# An antibody against Clostridium Group-specific protein

A loop tyrosine, flanked by a glutamate and a phenylalanine, marks this site on Group-specific protein from Clostridium. The binder is an antibody Fv, numbered sequentially along each chain.

Target: MMNSKNQGKMELLKRKSRRNNLIKELERYVKIPSDPLLEVGVNTDFCKRVFEEINLIGDKHKIQGSNNKDTIELSKDYLIEFIKSTSINKEFARLLFYREHEIEAVKVPINDVINNINSILEILRFIDGYADFILIDDNFSFGICIERTEYFYEFCSWGIK

Starting antibody: VH: EVKLDETGGGLVQPGRPMKLSCVASGFTFSDFYMNWVRQSPEKGLEWVAQIENGGDDAETYYSDSVKGRFTISRDDSKSSVYLQMNNLRAEDMGIYYCTSDYEESHYWGQGTLVTVSA VL: DVVMTQTPLSLPVSLGDQASISCRSSQSFLYSSGSLFLHWYLQKPGQSPKLLIYKASKLYSGVPDRFSGSGSGTDFTLKISRVEAEDLGVYFCSQKYEGKTTFGGGTKLEIK

Computed backbone of the complex, before any changes:
Amino acid sequence: MMNSKNQGKMELLKRKSRRNNLIKELERYVKIPSDPLLEVGVNTDFCKRVFEEINLIGDKHKIQGSNNKDTIELSKDYLIEFIKSTSINKEFARLLFYREHEIEAVKVPINDVINNINSILEILRFIDGYADFILIDDNFSFGICIERTEYFYEFCSWGIK
Amino acid sequence: EVKLDETGGGLVQPGRPMKLSCVASGFTFSDFYMNWVRQSPEKGLEWVAQIENGGDDAETYYSDSVKGRFTISRDDSKSSVYLQMNNLRAEDMGIYYCTSDYEESHYWGQGTLVTVSA
Amino acid sequence: DVVMTQTPLSLPVSLGDQASISCRSSQSFLYSSGSLFLHWYLQKPGQSPKLLIYKASKLYSGVPDRFSGSGSGTDFTLKISRVEAEDLGVYFCSQKYEGKTTFGGGTKLEIK
Repeated sequence: MMNSKNQGKMELLKRKSRRNNLIKELERYVKIPSDPLLEVGVNTDFCKRVFEEINLIGDKHKIQGSNNKDTIELSKDYLIEFIKSTSINKEFARLLFYREHEIEAVKVPINDVINNINSILEILRFIDGYADFILIDDNFSFGICIERTEYFYEFCSWGIK
Repeated sequence: EVKLDETGGGLVQPGRPMKLSCVASGFTFSDFYMNWVRQSPEKGLEWVAQIENGGDDAETYYSDSVKGRFTISRDDSKSSVYLQMNNLRAEDMGIYYCTSDYEESHYWGQGTLVTVSA
Repeated sequence: DVVMTQTPLSLPVSLGDQASISCRSSQSFLYSSGSLFLHWYLQKPGQSPKLLIYKASKLYSGVPDRFSGSGSGTDFTLKISRVEAEDLGVYFCSQKYEGKTTFGGGTKLEIK
């Protein structure tokens, strides 16, 4: 039986590999800055705070179509339209990616995300219907979020315009 | 008043089919997801299948234990959901509940007993 | 597949006691999607299950405020501040992931 110290090292190596693969996927479409990832503990705390902040927003826009496929498509279209009309006076933000059982908060150029939104949504696997889009400032001064609930999507934003 | 009324249970031999029906009233049936959940002394509560809203394009989901053998369907004009069970096994026996849910509204029927015995 | 583990399997109490029931998911839902899909049910003897708490912490209509739910990620808790006779029965948690629902094995709340 592998002791807990060696098992912990193996899990960290696996996560590093998943992180590297994610960066390779993203490099096709966005100019990845230096130090795009947070240290694992810091990343966990950041992601927890992201969902705490989103959960405090009481005025969220519900997006639902006639069925699940329509709901996904309407939500995608809503997000794309919103993000293309948005004026954000910041160069970088963090985009959240689900990989295995972890969420990685990756620093990305906002303009690259906007200009490549369809490819970003493919990397997020948004059209599969189980993914969120969450773009958020390191200091939480703004956010653009669309989350899948059990029945529909909920959209919210803050600090925009 | 919300009511979910299951019928079609009974005694069936292994390998044989059975069809369960559930008639709903007291809510807008076409807006709700519909499920079958079964309960046995050995396994407790076990979700079996779900059919979402959305008419002809409604998504269906199945537990791995029944996938390929069971088919869930709905008829919104009759406010009814069905479970076609093929190739029944001893482990399928139990009380089958019709349930419905949408957002904070969750309803359960009283159940119909399915006994699988040689 | 997601596995929901409830503890304890049996919880003997005296009326008026506080009770606490745990549910652990094998799939981490530390973030928003997990708590949005976690529900608690009570099944009284001879009855079908009835919803008590939805979205981990929200009381269903008509449920007394002595019930509360909390938790996130993989670990969720239902608490009863003062157990009454009508609270006796079997408690189940459930969680939905990618369209599939999993129930916990149940916790029987019974008199000592």

Nothing here has been made or tested; structures and binding effects alike are computed. Each candidate is built from, and compared with, the current lead. Antibody residues are marked heavy or light.

## Around the target's Y151

Problem: Consider heavy Y to R at position 102, with light Y to H at 31 and S to W at 32. Does predicted binding rise, fall or hold?

Solution: It falls sharply. Heavy Y102 originally hydrogen-bonds to target Q64 and rests against Y151, while both light residues make little contact. The candidate cannot be placed reliably, leaving the cause unresolved.

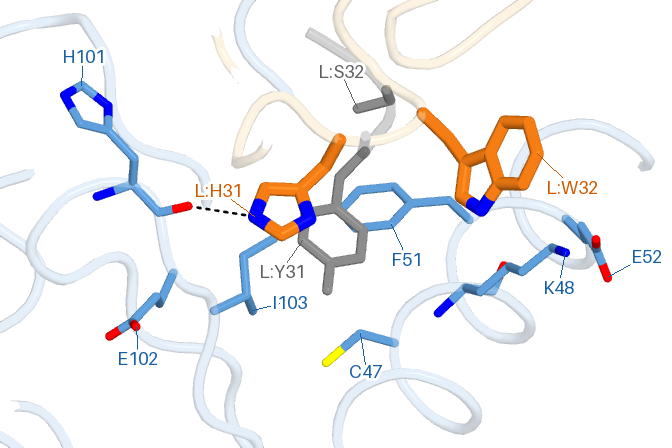
Light Y31H and S32W near target F51 and H101, with old side chains gray, new ones orange and target residues blue. These views use one predicted model apiece and draw its polar contacts as dashes; a bond that most other predictions lack is treated as absent in the text.

Problem: Do heavy D to G at position 57 and Y to H at 102 affect predicted binding?

Solution: Yes, they weaken it. Heavy 57 grazes target N67 either way, but the smaller histidine only brushes Q64 and Y151, making it the likelier cause.

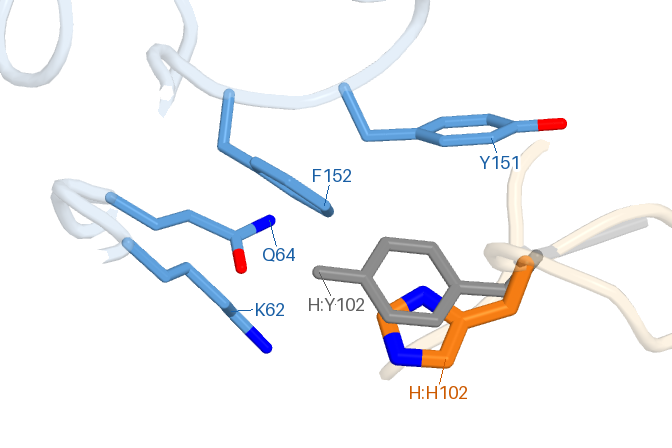
Heavy Y102H with target Q64 and Y151.

Problem: What is predicted for heavy Y to F at position 33 with D to S at 101?

Solution: Improvement, giving a new lead. Heavy F33 still lies against target Y151. Serine keeps the hydrogen bond to Y151 while removing a negative charge beside target E150, plausibly relieving repulsion.

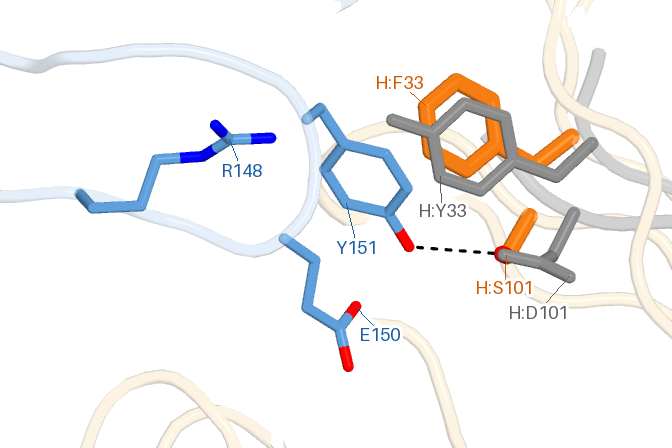
Heavy Y33F and D101S with target E150 and Y151.

Problem: Consider heavy E to D at positions 59 and 103, with light L to Y at 30. Which way does predicted binding move?

Solution: Up, and all three carry forward. Heavy 59 trades packing for a hydrogen bond to target N68's backbone. Heavy D103 retains the K62 salt bridge, despite nearing E154, and light 30 stays peripheral. Heavy N53 gains a bond to Q64 and heavy S101 nestles against Y151, so the benefit may be shared.

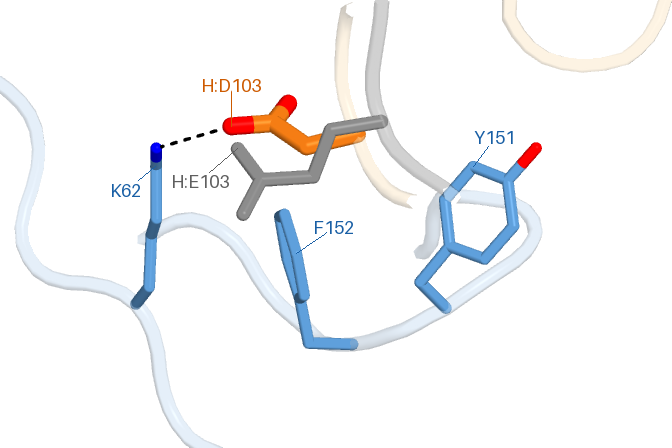
Heavy E103D with target K62 and F152.

## The light loops and the target's Y130

Problem: Do light S to Y at position 32 and L to N at 36 change modelled binding?

Solution: Not really, so the lead stays. Light 36 exchanges contact with target E147 for a hydrogen bond to R148's backbone. Light Y32 settles against target Y130, but light G99 loses its bond there; gains and losses may cancel.

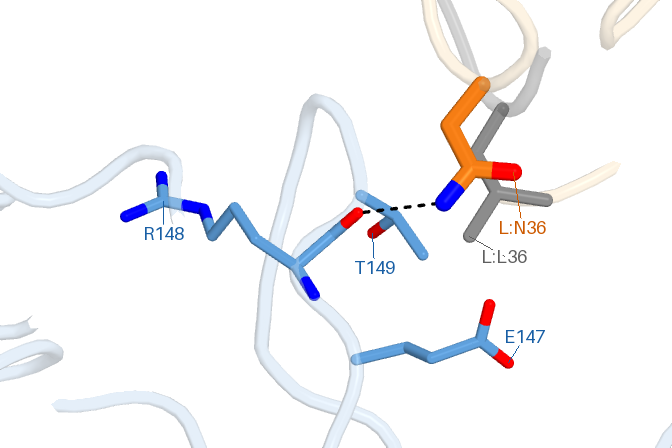
Light L36N with target E147, R148 and T149.

Problem: What is the predicted consequence of heavy F to H at position 33, with light F to V at 29 and Y to L at 31?

Solution: Steep decline. Light Y31 lies against target R125 and A131 and bonds backbone to backbone with D132; leucine contacts Y130 instead. Light V29 loses its faint contacts. Heavy H33 still reaches Y151, but the antibody shifts, losing bonds to Q64 and N68.

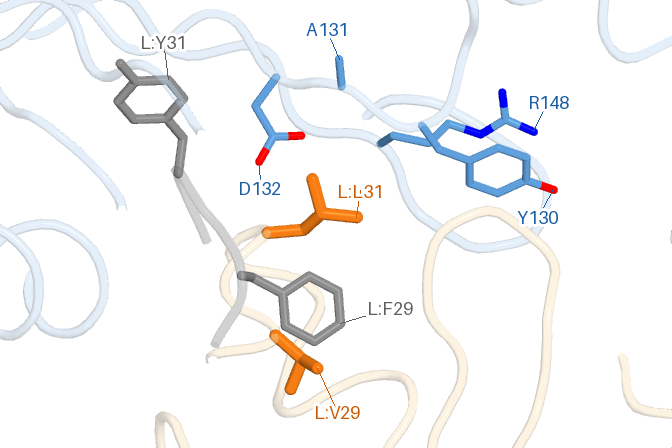
Light Y31L and F29V near target Y130 and D132, with the old binder overlaid on the new pose.

Problem: Consider light S to G at position 28, S to Y at 32 and G to D at 99. How does predicted binding respond?

Solution: It drops greatly. Light 28 loses its bond to target E100's backbone, light Y32 and D99 both press against Y130, and the heavy N53 and D59 bonds to Q64 and N68 disappear.

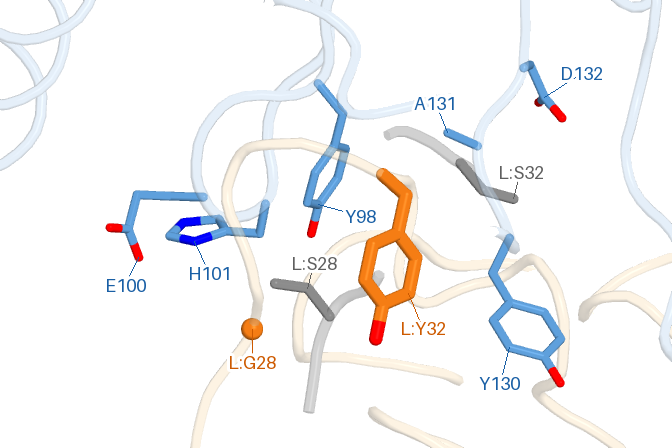
Light S32Y and S28G with target E100 and Y130.

Problem: Do light S to Y at position 32 and G to D at 99, alone, affect predicted binding?

Solution: Yes, they weaken it severely, even with light S28 retained. Light D99 hydrogen-bonds to target Y130, but the antibody shifts and loses those same heavy-chain bonds. Two enlarged side chains may crowd Y130.

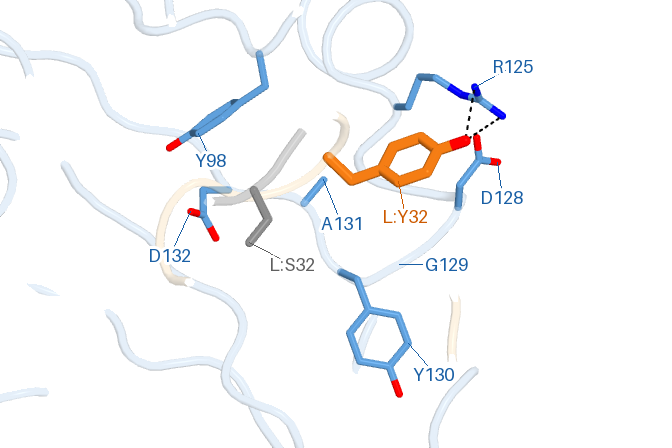
Light S32Y with target Y130, A131 and D132.

## The target's R148 to E150 and nearby loops

Problem: What is predicted for heavy S to I at position 101, with light S to M at 33 and F to H at 37?

Solution: Major decline, with no dependable binding arrangement. Isoleucine lacks the hydroxyl for bonding to target Y151, and histidine replaces a hydrophobic ring touching Y130, R148, T149 and E150. Either could matter.

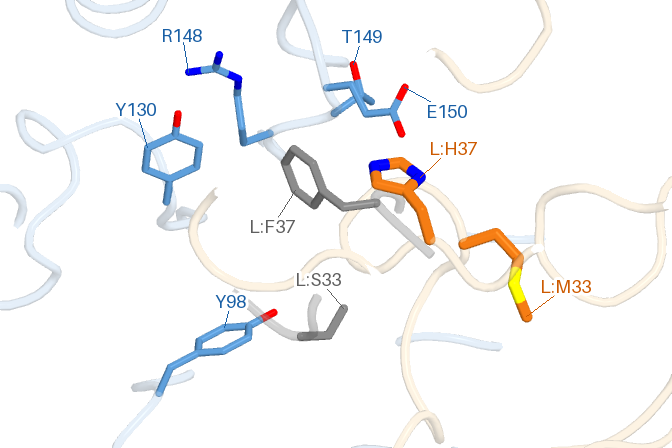
Light F37H and S33M near target Y98, Y130 and E150.

Problem: Consider heavy D to Q at position 59 and light F to D at 37. Does predicted binding rise, fall or hold?

Solution: It falls steeply, and the antibody shifts. Heavy Q59 loses the target N68 bond. Light D37 replaces broad ring packing with a probably repulsive charge beside E150.

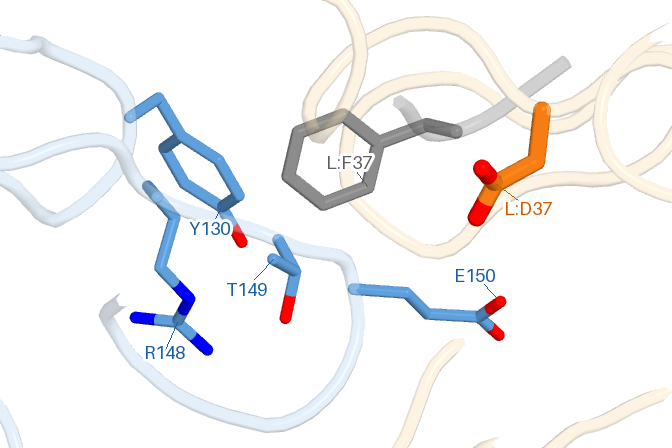
Light F37D with target R148, T149 and E150.

Problem: Do light Y to T at position 31, F to Y at 37 and E to Y at 98 alter modelled binding?

Solution: Yes, they weaken it greatly, leaving placement uncertain. Threonine removes the ring lying against target R125 and A131, while both new tyrosines enlarge residues touching Y130. Their effects cannot be separated.

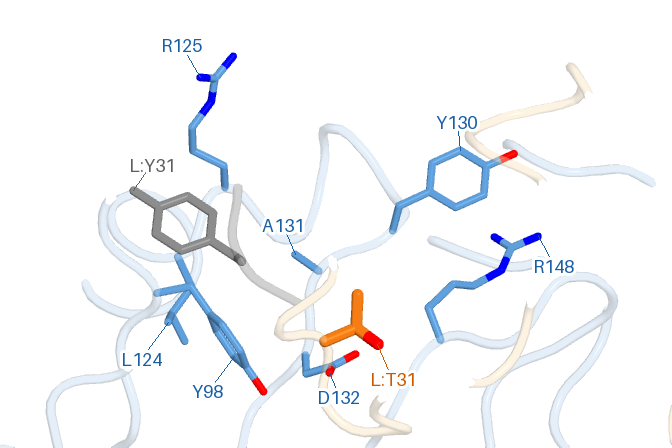
Light Y31T near target R125, A131 and D132, with the variant overlaid on the earlier pose.

Problem: What is predicted for light S to F at position 33 with E to M at 98?

Solution: Decline. Methionine preserves contact with target Y130, but phenylalanine finds no lasting partner where serine brushes Y98 and D132. Light Y31 loses its R125, A131 and D132 contacts, suggesting a disturbed loop.

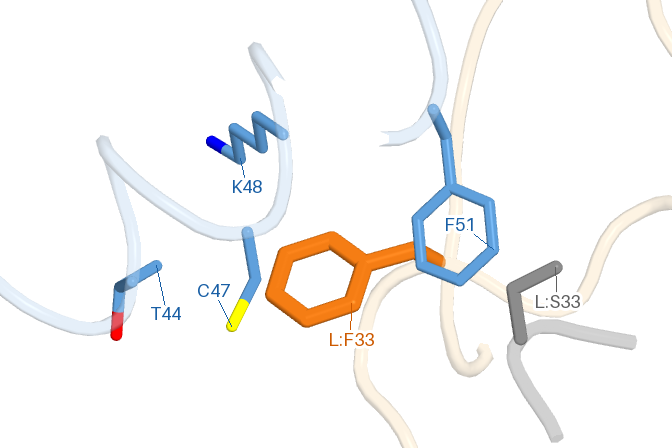
Light S33F near target C47 and F51, with the old binder overlaid on the new pose.

Problem: Consider light S to G at position 28, L to N at 36 and G to D at 99. Where does predicted binding go?

Solution: Up, making this the current lead. Light G28 gives up target E100 and light D99 only skims Y130, but light N36 bonds to R148's backbone and touches T149, while light E98's backbone bonds to Y130. The same mutations at 28 and 99 fare much worse alongside light Y32 instead of N36, so context matters.

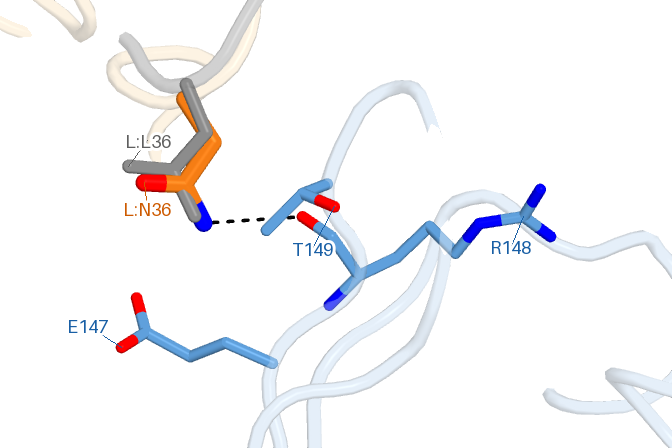
Light L36N with target E147, R148 and T149.

## Heavy CDR3 and light CDR1

Problem: Do heavy Y to K at position 102 and light Y to L at 30 affect predicted binding?

Solution: Yes, they weaken it severely. Heavy Y102 bonds to target Q64 and fits against Y151 and F152; flexible lysine merely grazes Y151. Light 30 remains marginal, though light S32 loses a bond to D132.

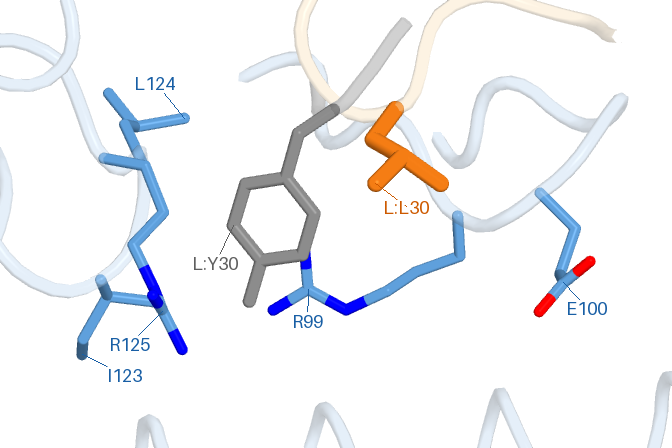
Light Y30L with target R99 and E100.

Problem: What is predicted for heavy Y to R at position 102, with light F to L at 29 and Y to M at 31?

Solution: Large decline, without a trustworthy placement. Light F29 hardly touches the target, so the likelier losses are the tyrosine rings: heavy 102 against Y151, and light 31 against L124 and A131.

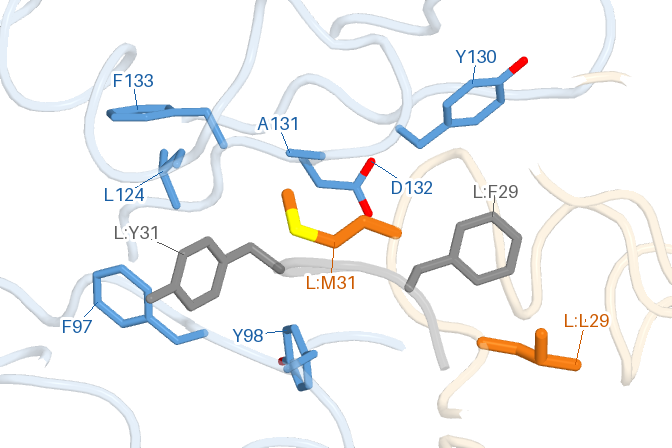
Light Y31M and F29L near target L124 and A131, with the variant overlaid on the earlier pose.

Problem: Consider light S to P at position 33, K to E at 58 and E to V at 98. How does predicted binding respond?

Solution: It falls. Light 33 moves from target F51 to Y98, light 58 loses a faint N55 contact, and valine keeps both Y130 interactions. These small changes offer no clear explanation.

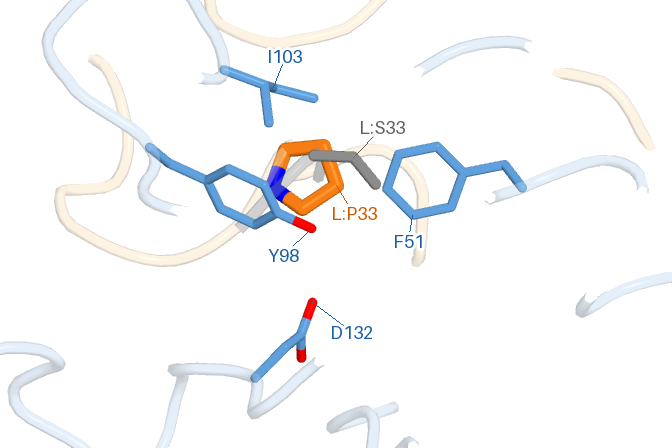
Light S33P with target F51 and Y98.

Problem: Do heavy S to E at position 101 and light Y to L at 30 change predicted binding?

Solution: Yes, they weaken it. Glutamate keeps the target Y151 contacts but restores a negative charge beside E150, a plausible penalty. Light 30 stays peripheral, while light S32 loses its D132 bond and light E98 its Y130 packing.

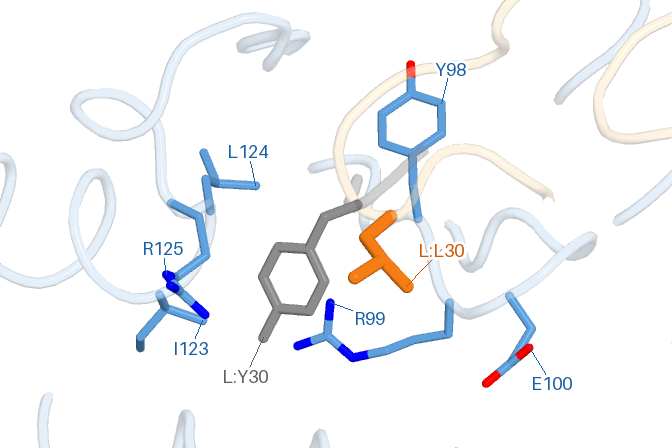
Light Y30L with target Y98, R99 and E100.

## What the target wants

The best design, predicted to bind far better than the start, carries heavy F33, D59, S101 and D103 with light G28, Y30, N36 and D99.

Final antibody: VH: EVKLDETGGGLVQPGRPMKLSCVASGFTFSDFFMNWVRQSPEKGLEWVAQIENGGDDADTYYSDSVKGRFTISRDDSKSSVYLQMNNLRAEDMGIYYCTSSYDESHYWGQGTLVTVSA VL: DVVMTQTPLSLPVSLGDQASISCRSSQGFYYSSGSNFLHWYLQKPGQSPKLLIYKASKLYSGVPDRFSGSGSGTDFTLKISRVEAEDLGVYFCSQKYEDKTTFGGGTKLEIK

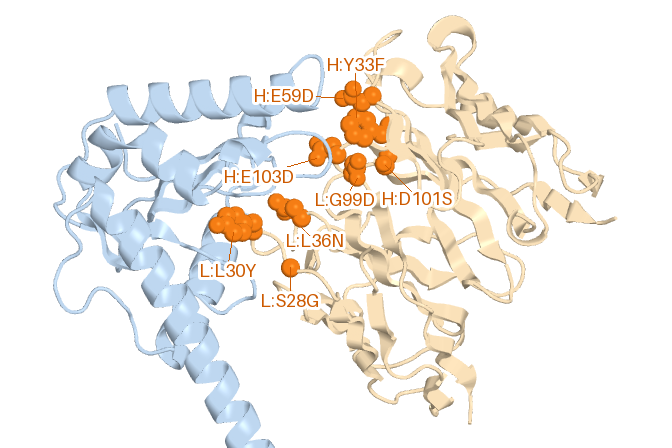
The final complex, with the target pale blue, the binder pale orange and mutated side chains as orange spheres.

The predictions favor surrounding target Y151 with aromatic heavy F33 and Y102 and small, neutral, hydrogen-bonding heavy S101. Heavy N53 and Y102 bond to Q64, acidic heavy D103 pairs with K62, and basic light K55 pairs with E154.

On the light chain, they favor rings at Y31, against target L124 and A131, and F37, spanning Y130 and R148 to E150. Light H39 and K96 meet E150, polar light N36 bonds to R148's backbone, and light E98 holds Y130. Small serines suit light 32 and 33.

They disfavor acids beside target E150, replacing heavy Y102 or light Y31 or F37, and combining light Y32 with D99. Every candidate carries several mutations, so these individual preferences remain inferences.